# Editing an antibody Fv against bacterial aspartyl-tRNA synthetase

The target was bacterial aspartyl-tRNA synthetase, possibly a single domain of it: MQIILNQTERDILFRQDPTTRHDGGYQSFLIHLQKNTNRATGDLTLTMQDLEKIPRYAFDYGNGGWEGRLKNIFQRHLGLRLGRE

The starting Fv, numbered sequentially along each chain: VH: DVQLQESGPSLVKPSQTLSLTCSVTGDSKRSYIFSWIRKFPGNRLEYMGYVLRSGVPDYNPSLKSRISITRDTSKNQYYLDLNSVTTEDTATYYCANNALAYWGQGTLVTVSA VL: DIVLTQSPATLSVTPGNSVSLSCRASQSVGTNLHWYQQKSHESPRLLIKAASTLQSGIPSRFSGSGSGTDFTLSINSVETEDFGMYFCQQSQTFPLTFGGGTKLEIK

Computed backbone of the complex, before any changes:
Amino acid sequence: MQIILNQTERDILFRQDPTTRHDGGYQSFLIHLQKNTNRATGDLTLTMQDLEKIPRYAFDYGNGGWEGRLKNIFQRHLGLRLGRE
Amino acid sequence: DVQLQESGPSLVKPSQTLSLTCSVTGDSKRSYIFSWIRKFPGNRLEYMGYVLRSGVPDYNPSLKSRISITRDTSKNQYYLDLNSVTTEDTATYYCANNALAYWGQGTLVTVSA
Amino acid sequence: DIVLTQSPATLSVTPGNSVSLSCRASQSVGTNLHWYQQKSHESPRLLIKAASTLQSGIPSRFSGSGSGTDFTLSINSVETEDFGMYFCQQSQTFPLTFGGGTKLEIK
Repeated sequence: MQIILNQTERDILFRQDPTTRHDGGYQSFLIHLQKNTNRATGDLTLTMQDLEKIPRYAFDYGNGGWEGRLKNIFQRHLGLRLGRE
Repeated sequence: DVQLQESGPSLVKPSQTLSLTCSVTGDSKRSYIFSWIRKFPGNRLEYMGYVLRSGVPDYNPSLKSRISITRDTSKNQYYLDLNSVTTEDTATYYCANNALAYWGQGTLVTVSA
Repeated sequence: DIVLTQSPATLSVTPGNSVSLSCRASQSVGTNLHWYQQKSHESPRLLIKAASTLQSGIPSRFSGSGSGTDFTLSINSVETEDFGMYFCQQSQTFPLTFGGGTKLEIK
């Protein structure tokens, strides 16, 4: 799935410090998304694994910070439940 | 546990539209990517495309002009429509959830005059 | 599209022996390579996800390894229930693609 992130969505995605990539699965996932995003254009191609991970990390770990950030990045593209509804 | 089941006609005539239904039961809240895959005679598998539970689809470019994958969230059903079929579309059709973790039993569709 | 080449096409084995099945990708798929079993008249069953992660409910005699372009499914001490077709599948690039399969049969 190809999407184009707007500037606000890019700013939120790139707020994650790349040196955190080994801190856990969520941080590694955000850094993976950064690497696949063209920051200047907002172009991002989501793999099947990315599409599975986005709502899982947002909703299944009981972490409101993860939910809030992933919604702010992807809600316009995937809907309020990030593809689940 | 999630269960998927394909249903639809087993025989379709050339030039018609093949329409299949994937019915999903069980813990469906954890299934949100629904794919269609077909297996041709001779054991070749082809990924056809998916629809997200939200209704957003993506299709194999080889089928893009002929394929539509849609859903009805109230029935928890996911639909395949394949237009203008030929005998080359004869295959067993499967639906699968998420990253193809669970598959339905498959339904054989024969395209014949 | 990424082409997955499986070898051998047919592998004959006596139960109790161990086997390895090969999958080779036409370009790197990282670890986004998955293995399925399909017995006659059944649907595919996910065995290994992400090259090496055993799916819940799959016997530990199954294991996977590799990254990039070369991948292996290993079955230690093959049981009679293991005979059937084995497919690799990549999810790095859309559309998803499958290998041509390896038939595991009794010797």

All structures and binding changes came from a model's assessment of each variant's predicted interface, not from measurements.

## CDR-H3 and target M48

Trial 1 made heavy-chain N98G in CDR-H3, and predicted affinity decreased relative to the starting design. The asparagine had only grazed M48 on a target helix, and glycine made no lasting contact. So small a loss hardly explained the result, though glycine may also have loosened the loop.

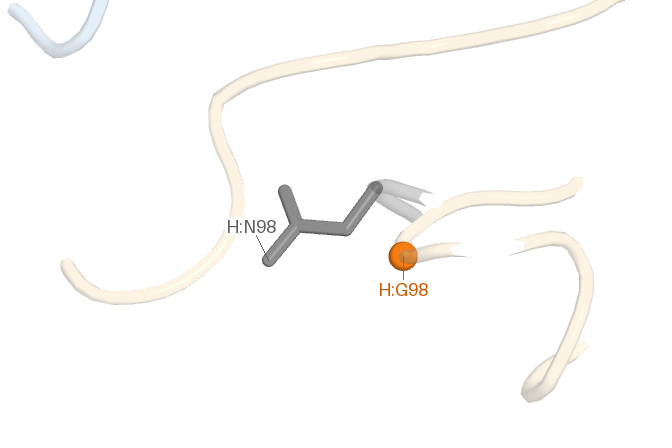
Heavy-chain N98G, with the old side chain in gray and the new in orange; target residues, blue in close-ups, were too distant to draw here. Dashes in these pictures mark polar contacts in a single prediction; the text counts only contacts that most of the models share.

Trial 2 combined heavy-chain N98S and A99S with light-chain T31N and T93Q. Computed binding held about level, so the start remained the running best. Heavy-chain S98 still brushed target M48, S99 no longer did, and neither light-chain position engaged the target. Heavy-chain Y50 and D58 picked up contacts with target M1 while heavy-chain I33 left target M48, shifts that may have offset each other.

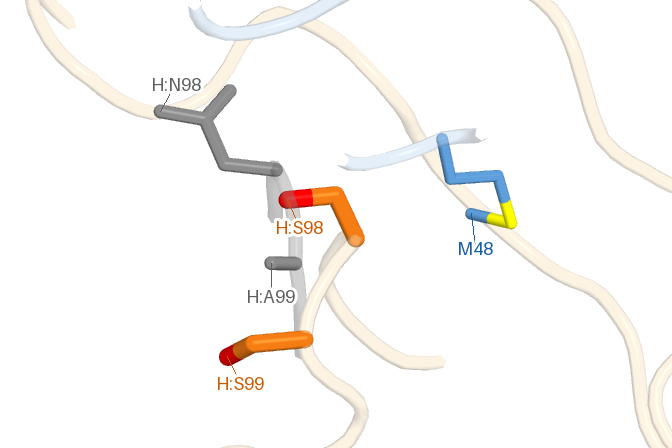
Heavy-chain N98S and A99S beside target M48.

## CDR-H1 and CDR-H2 along the helix and C-terminal loop

With heavy-chain Y50N and S54T in CDR-H2, trial 3 underperformed badly in silico. Y50 had rested against target M48 and L51, and S54 had shared a backbone hydrogen bond with target G83. The model could not place this variant reliably, leaving no new contacts to read. A small amide probably covered the hydrophobic patch poorly, but threonine's extra methyl could also have crowded the target loop.

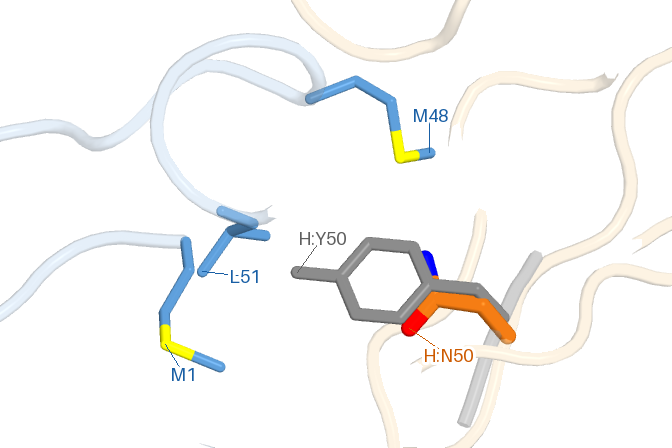
Heavy-chain Y50N, overlaid on the earlier pose, with target M1, M48 and L51.

Trial 4 introduced heavy-chain R30L, Y32R and I33V in CDR-H1, plus L52R in CDR-H2, and computed binding went far down. Y32 had hydrogen-bonded to the backbone of target E52 and lain against E52, P55 and R84. Heavy-chain I33 had covered target M48, L51 and E52, whereas heavy-chain L52 made only glancing contacts and R30 none that lasted. No dependable pose emerged. The new arginines may have put charge near nonpolar surface or target R84, though no edit was isolated.

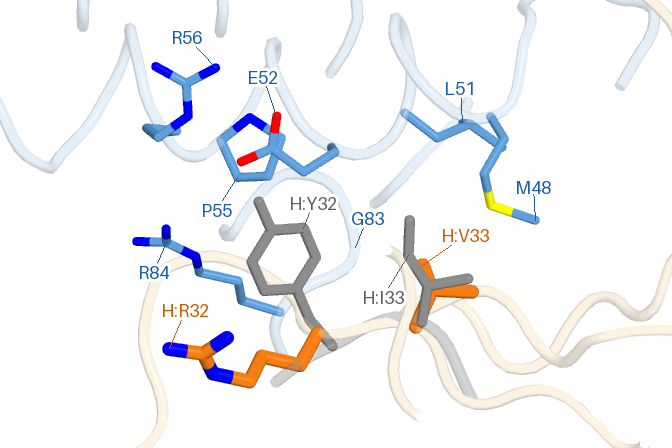
Heavy-chain Y32R and I33V on the earlier pose, with target residues including M48, L51, E52, P55 and R84.

Heavy-chain R30Q and Y32A followed in trial 5, and predicted affinity decreased sharply. The resulting complex was too uncertain to interpret. Because R30 had no stable contact, the likelier cause was removal of the Y32 ring, which had bridged the target's helix and R84 in its C-terminal loop. Alanine has neither the reach nor the hydroxyl for that job.

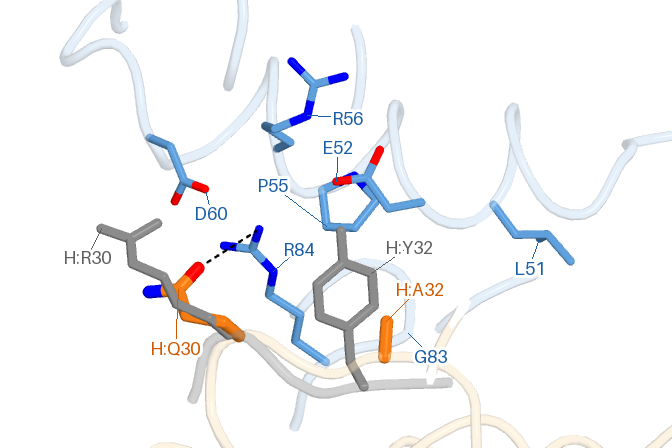
Heavy-chain Y32A and R30Q, with target residues including E52, P55, D60 and R84.

Trial 6 paired heavy-chain Y50Q with R53A and underperformed in silico by a wide margin. Glutamine replaced the ring that had met target M48 and L51, and alanine removed the long side chain lying along target R84. The backbone hydrogen bond to target G83 did not in principle require arginine, so lost packing was a plausible explanation, although there was no reliable pose to check.

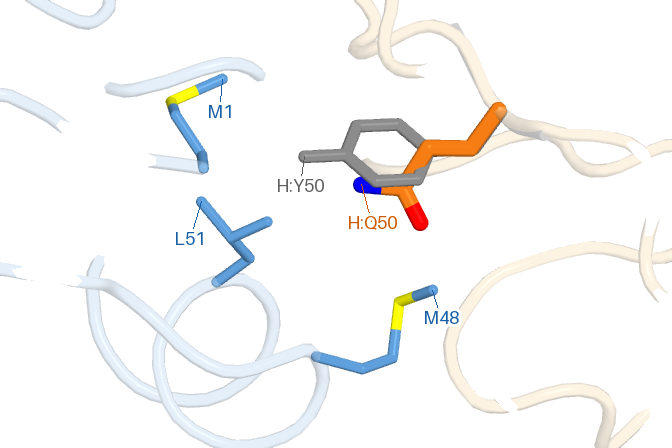
Heavy-chain Y50Q superimposed on the earlier pose, near target M1, M48 and L51.

## The light chain at target Q49

Trial 7 made light-chain S91M in CDR-L3. Predicted affinity increased, and this became the running best. Serine had hydrogen-bonded to Q49 on the target helix, whereas methionine lay against that residue. Its longer, flexible side chain may have buried enough surface to outweigh the lost bond.

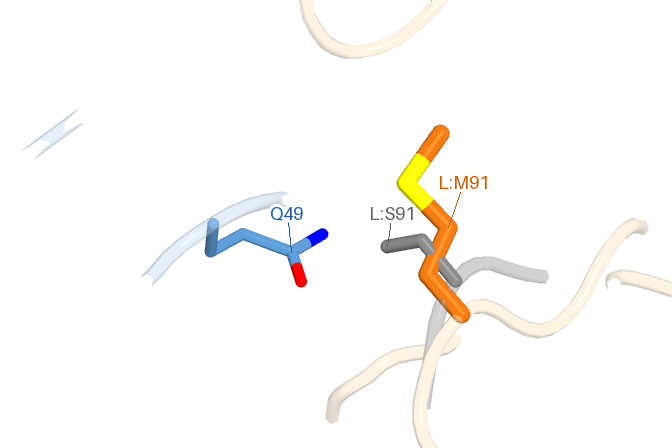
Light-chain S91M next to target Q49.

On that background, trial 8 added heavy-chain K29Y, Y50Q and N98M with light-chain M91K, and computed binding went down steeply. Heavy-chain K29 and N98 had only skimmed the target, while heavy-chain Y50 had covered target M48 and L51 and light-chain M91 had met target Q49. The variant had no trustworthy placement. Losing the ring or burying a lysine could each have been costly, but their effects could not be separated.

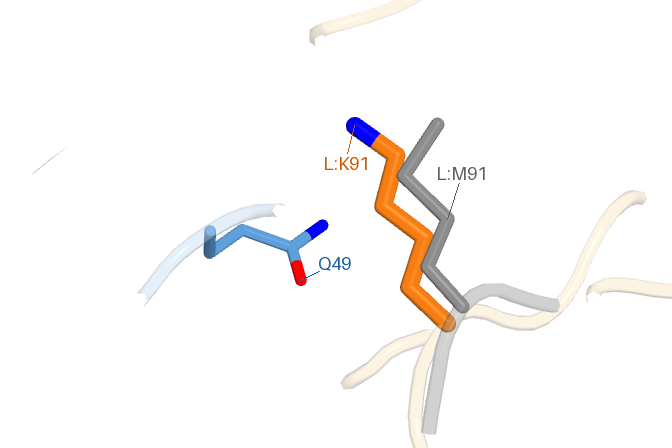
Light-chain M91K laid over the earlier pose, with target Q49.

Light-chain N32Y in CDR-L1, the sole edit of trial 9, underperformed the running best in silico. Asparagine had hydrogen-bonded to target Q49, and tyrosine leaned against it instead. In this setting, the ring's packing apparently did not repay the loss of a polar partner for the glutamine.

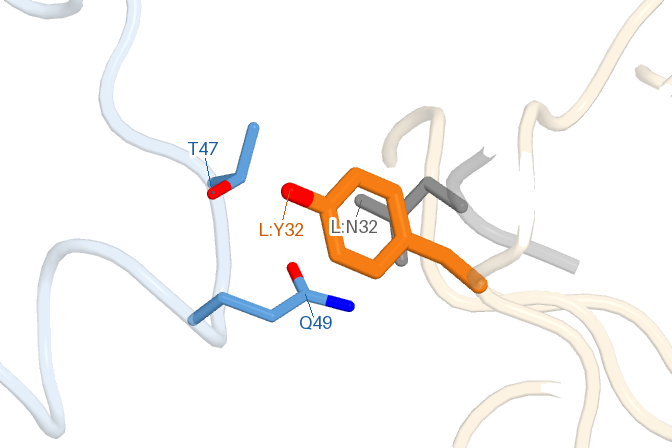
Light-chain N32Y with target T47 and Q49.

## The heavy-chain loops around target L51

Trial 10 tested heavy-chain L52F alone, and predicted affinity decreased greatly. This CDR-H2 leucine had sat lightly among target M1, L51, L78 and G83. Those loose contacts might have suggested room to grow, yet with phenylalanine the model found no convincing arrangement. The rigid ring was probably too large or poorly shaped for the space.

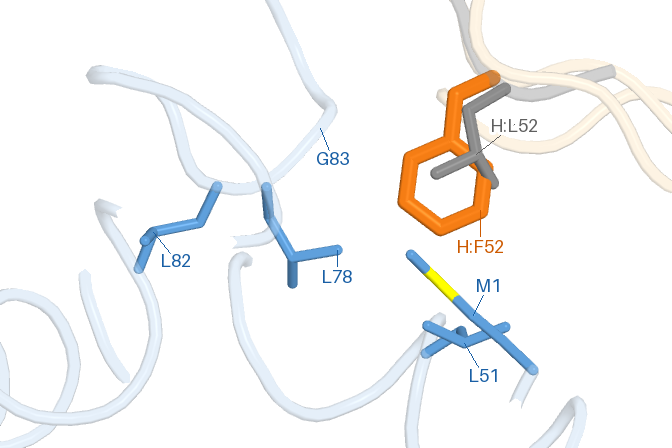
Heavy-chain L52F among target M1, L51, L78, L82 and G83.

In trial 11, heavy-chain Y32L, S35Y, S54G and N98Q sent computed binding far down. Y32 had been hydrogen-bonding to the backbone and side chain of target E52, which a leucine side chain cannot do. Heavy-chain S54 had bonded to target G83 and pressed against G83 and E85, and glycine may have made its turn too mobile. Heavy-chain S35 and N98 had made only faint contacts, including with target M48. With no credible pose, the cause stayed unresolved.

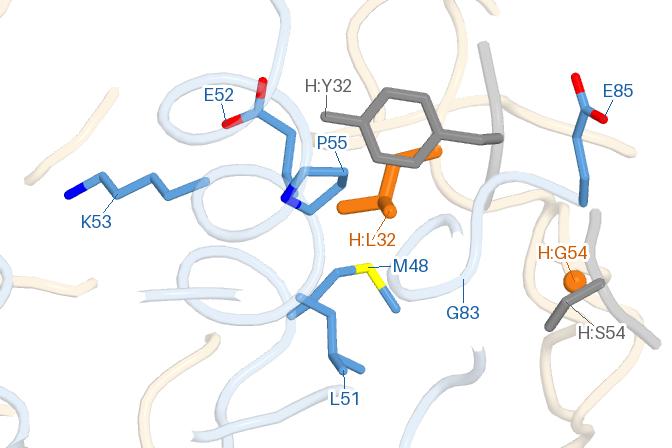
Heavy-chain Y32L and S54G on the earlier pose, with target residues including E52, P55, G83 and E85.

Trial 12 made heavy-chain Y32R and Y50R and heavily underperformed in silico. The tyrosines had together covered target M48, L51, E52, P55 and R84, and the variant could not be positioned with confidence. Although target E52 offered a possible salt bridge, flexible cations were probably poor substitutes for rings on this partly hydrophobic surface.

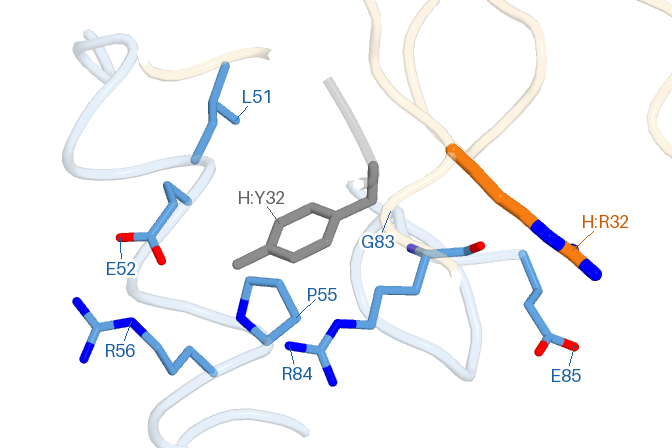
Heavy-chain Y32R overlaid on the earlier pose, with target residues including L51, E52, P55 and R84.

Heavy-chain L100F in CDR-H3 was trial 13, and predicted affinity decreased. Neither residue held a steady contact with the target, and the only reported shift was heavy-chain L52 settling against target L51. The contacts did not explain the decline.

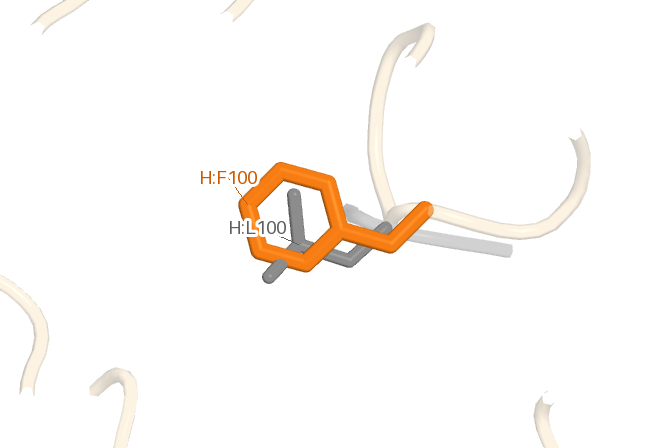
Heavy-chain L100F, with no target residue near enough to draw.

Trial 14 joined heavy-chain Y50F to light-chain N32Y. Computed binding went up markedly, and both edits entered the running best alongside light-chain S91M. Heavy-chain F50 lay against target M1 and L51, where tyrosine had met M48 and L51, and light-chain Y32 again exchanged a hydrogen bond to target Q49 for packing.

The neighbouring contacts shifted too. Heavy-chain S54 gained a hydrogen bond to the backbone of target L78, heavy-chain V56 moved from target M1 to L78, and heavy-chain D58 reached target M1. Target E52 lost its side-chain bond to heavy-chain Y32 and its packing with heavy-chain I33.

Since light-chain N32Y alone had underperformed in silico, heavy-chain Y50F made the difference here, though it may have depended on that partner. Keeping the ring while dropping the hydroxyl plausibly let CDR-H2 fit the nonpolar patch more closely.

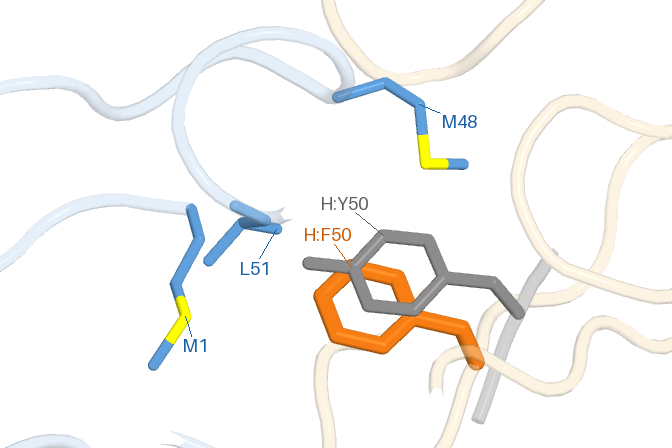
Heavy-chain Y50F with target M1, M48 and L51.

## CDR-H2 at target G83

Trial 15 carried heavy-chain R53Y, S54N and L100V with the light-chain reversion Y32N, and predicted affinity decreased substantially. Heavy-chain Y53 still lay along target R84 and E85, and heavy-chain N54 still bonded to the backbone of target L78, but neither kept its backbone hydrogen bond to target G83. Heavy-chain V100 lost leucine's faint touch on target M48. Packing also disappeared between heavy-chain L52 and target G83, heavy-chain V56 and target L78, and light-chain F94 and target T47.

The gains, including light-chain N32's restored bond to target Q49 and a salt bridge from heavy-chain R30 to target D60, evidently did not compensate. Disrupted backbone pairing seemed the likeliest cause, without singling out one edit.

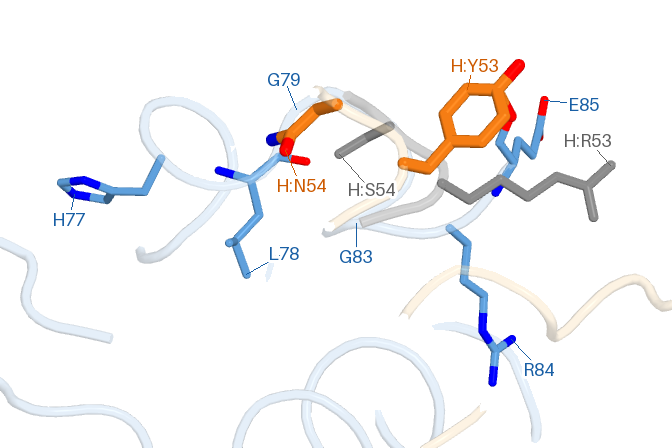
Heavy-chain R53Y and S54N, with target residues including L78, G83, R84 and E85.

## The surface surrounding target M48

Trial 16 applied heavy-chain L100F to the newer running best, and computed binding was essentially unchanged. The edit was not kept. Phenylalanine lost leucine's marginal contact with target M48, and light-chain M91 also came away from that residue. Neither loss appeared to matter much in this background.

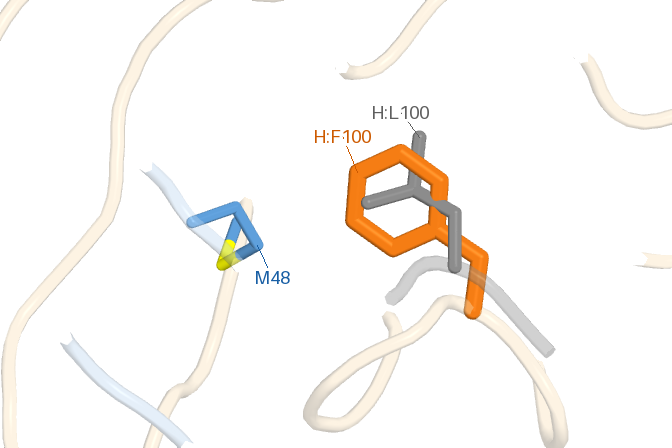
Heavy-chain L100F near target M48.

Trial 17 combined heavy-chain S35W in CDR-H1 with L100F and severely underperformed in silico. Tryptophan pressed against target M48, which serine had only grazed, but heavy-chain F100 made no stable contact. Heavy-chain Y32 lost its bond to the backbone of target E52, and heavy-chain I33 left target L51. The added bulk may have nudged the helix away from CDR-H1.

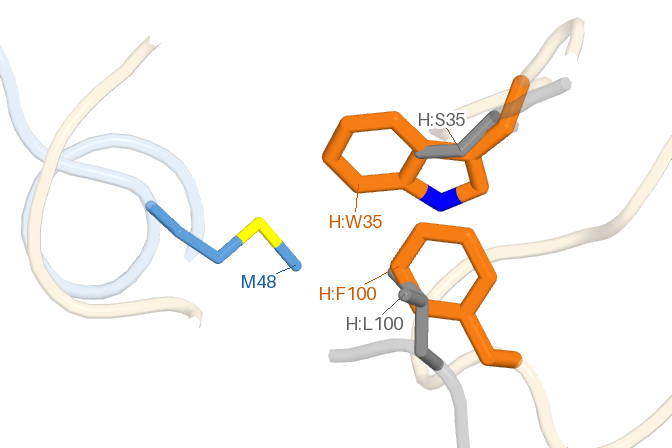
Heavy-chain S35W and L100F with target M48.

Trial 18 made heavy-chain S35W, N98G and L100F with the light-chain reversion M91S. It outperformed the running best in silico and replaced it. Heavy-chain W35 and F100 now both lay firmly against target M48, while heavy-chain G98 gave up asparagine's slight contact. Light-chain S91 lost methionine's packing against target M48, but kept its backbone hydrogen bond to target Q49 and added a side-chain bond.

Heavy-chain Y32 bonded to the backbone of target L51 and stopped resting on E52, heavy-chain L52 and S54 gained packing with target L78 and G79 respectively, and heavy-chain I33 withdrew from target M48 and L51.

Only heavy-chain N98G and light-chain M91S separated this variant from trial 17, so together they reversed its outcome, perhaps by making room for the rings. That would also fit glycine's cost in trial 1, where there was no extra bulk to accommodate.

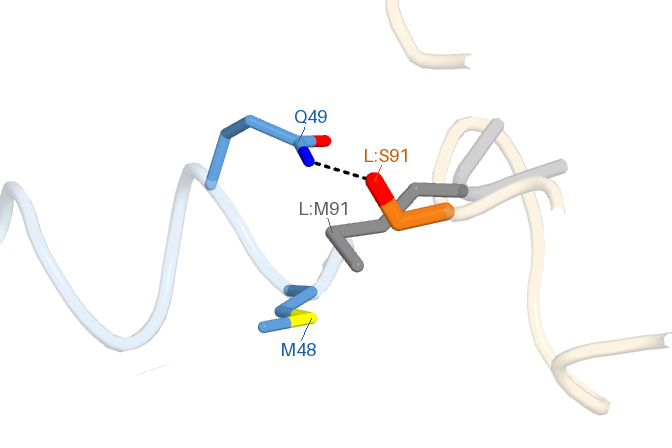
Light-chain M91S with target M48 and Q49.

## The whole interface

The overall best came from trial 18 and far outperformed the start in silico, with a confidently predicted interface. It carried heavy-chain S35W, Y50F, N98G and L100F plus light-chain N32Y, with light-chain position 91 back at serine.

Its sequence: VH: DVQLQESGPSLVKPSQTLSLTCSVTGDSKRSYIFWWIRKFPGNRLEYMGFVLRSGVPDYNPSLKSRISITRDTSKNQYYLDLNSVTTEDTATYYCANGAFAYWGQGTLVTVSA VL: DIVLTQSPATLSVTPGNSVSLSCRASQSVGTYLHWYQQKSHESPRLLIKAASTLQSGIPSRFSGSGSGTDFTLSINSVETEDFGMYFCQQSQTFPLTFGGGTKLEIK

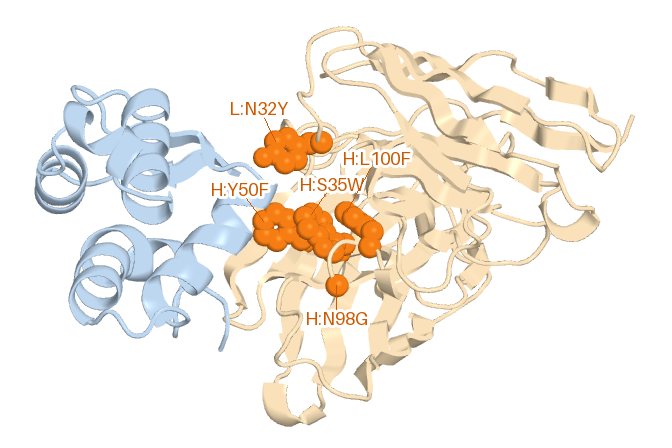
The final complex, with the target in pale blue, the binder in pale orange and side chains that differ from the start as orange spheres.

The predictions favored a hydrophobic enclosure for target M48, built from heavy-chain W35 and F100 and light-chain F94 and L96, with heavy-chain F50 against target L51. The added rings at heavy-chain 35 and 100 paid off only alongside small residues at heavy-chain 98 and light-chain 91. At target Q49, the favored combination was hydrogen bonding from light-chain S91 and aromatic packing from light-chain Y32.

They also favored keeping heavy-chain Y32, whose ring and hydroxyl spanned the target's helix and C-terminal loop. In CDR-H2, heavy-chain R53 and S54 supplied backbone pairing with target G83, the aliphatic heavy-chain L52 and V56 met target L78, and heavy-chain D58 rested against target M1.

The predictions disfavored phenylalanine at heavy-chain 52, added bulk near target M48 without accompanying space, and combinations that removed the ring at heavy-chain 32 or 50 or broke the pairing with target G83. Heavy-chain N98G and L100F and light-chain N32Y each lowered predicted affinity as a single edit in at least one background, so they were favored only in combination with other edits.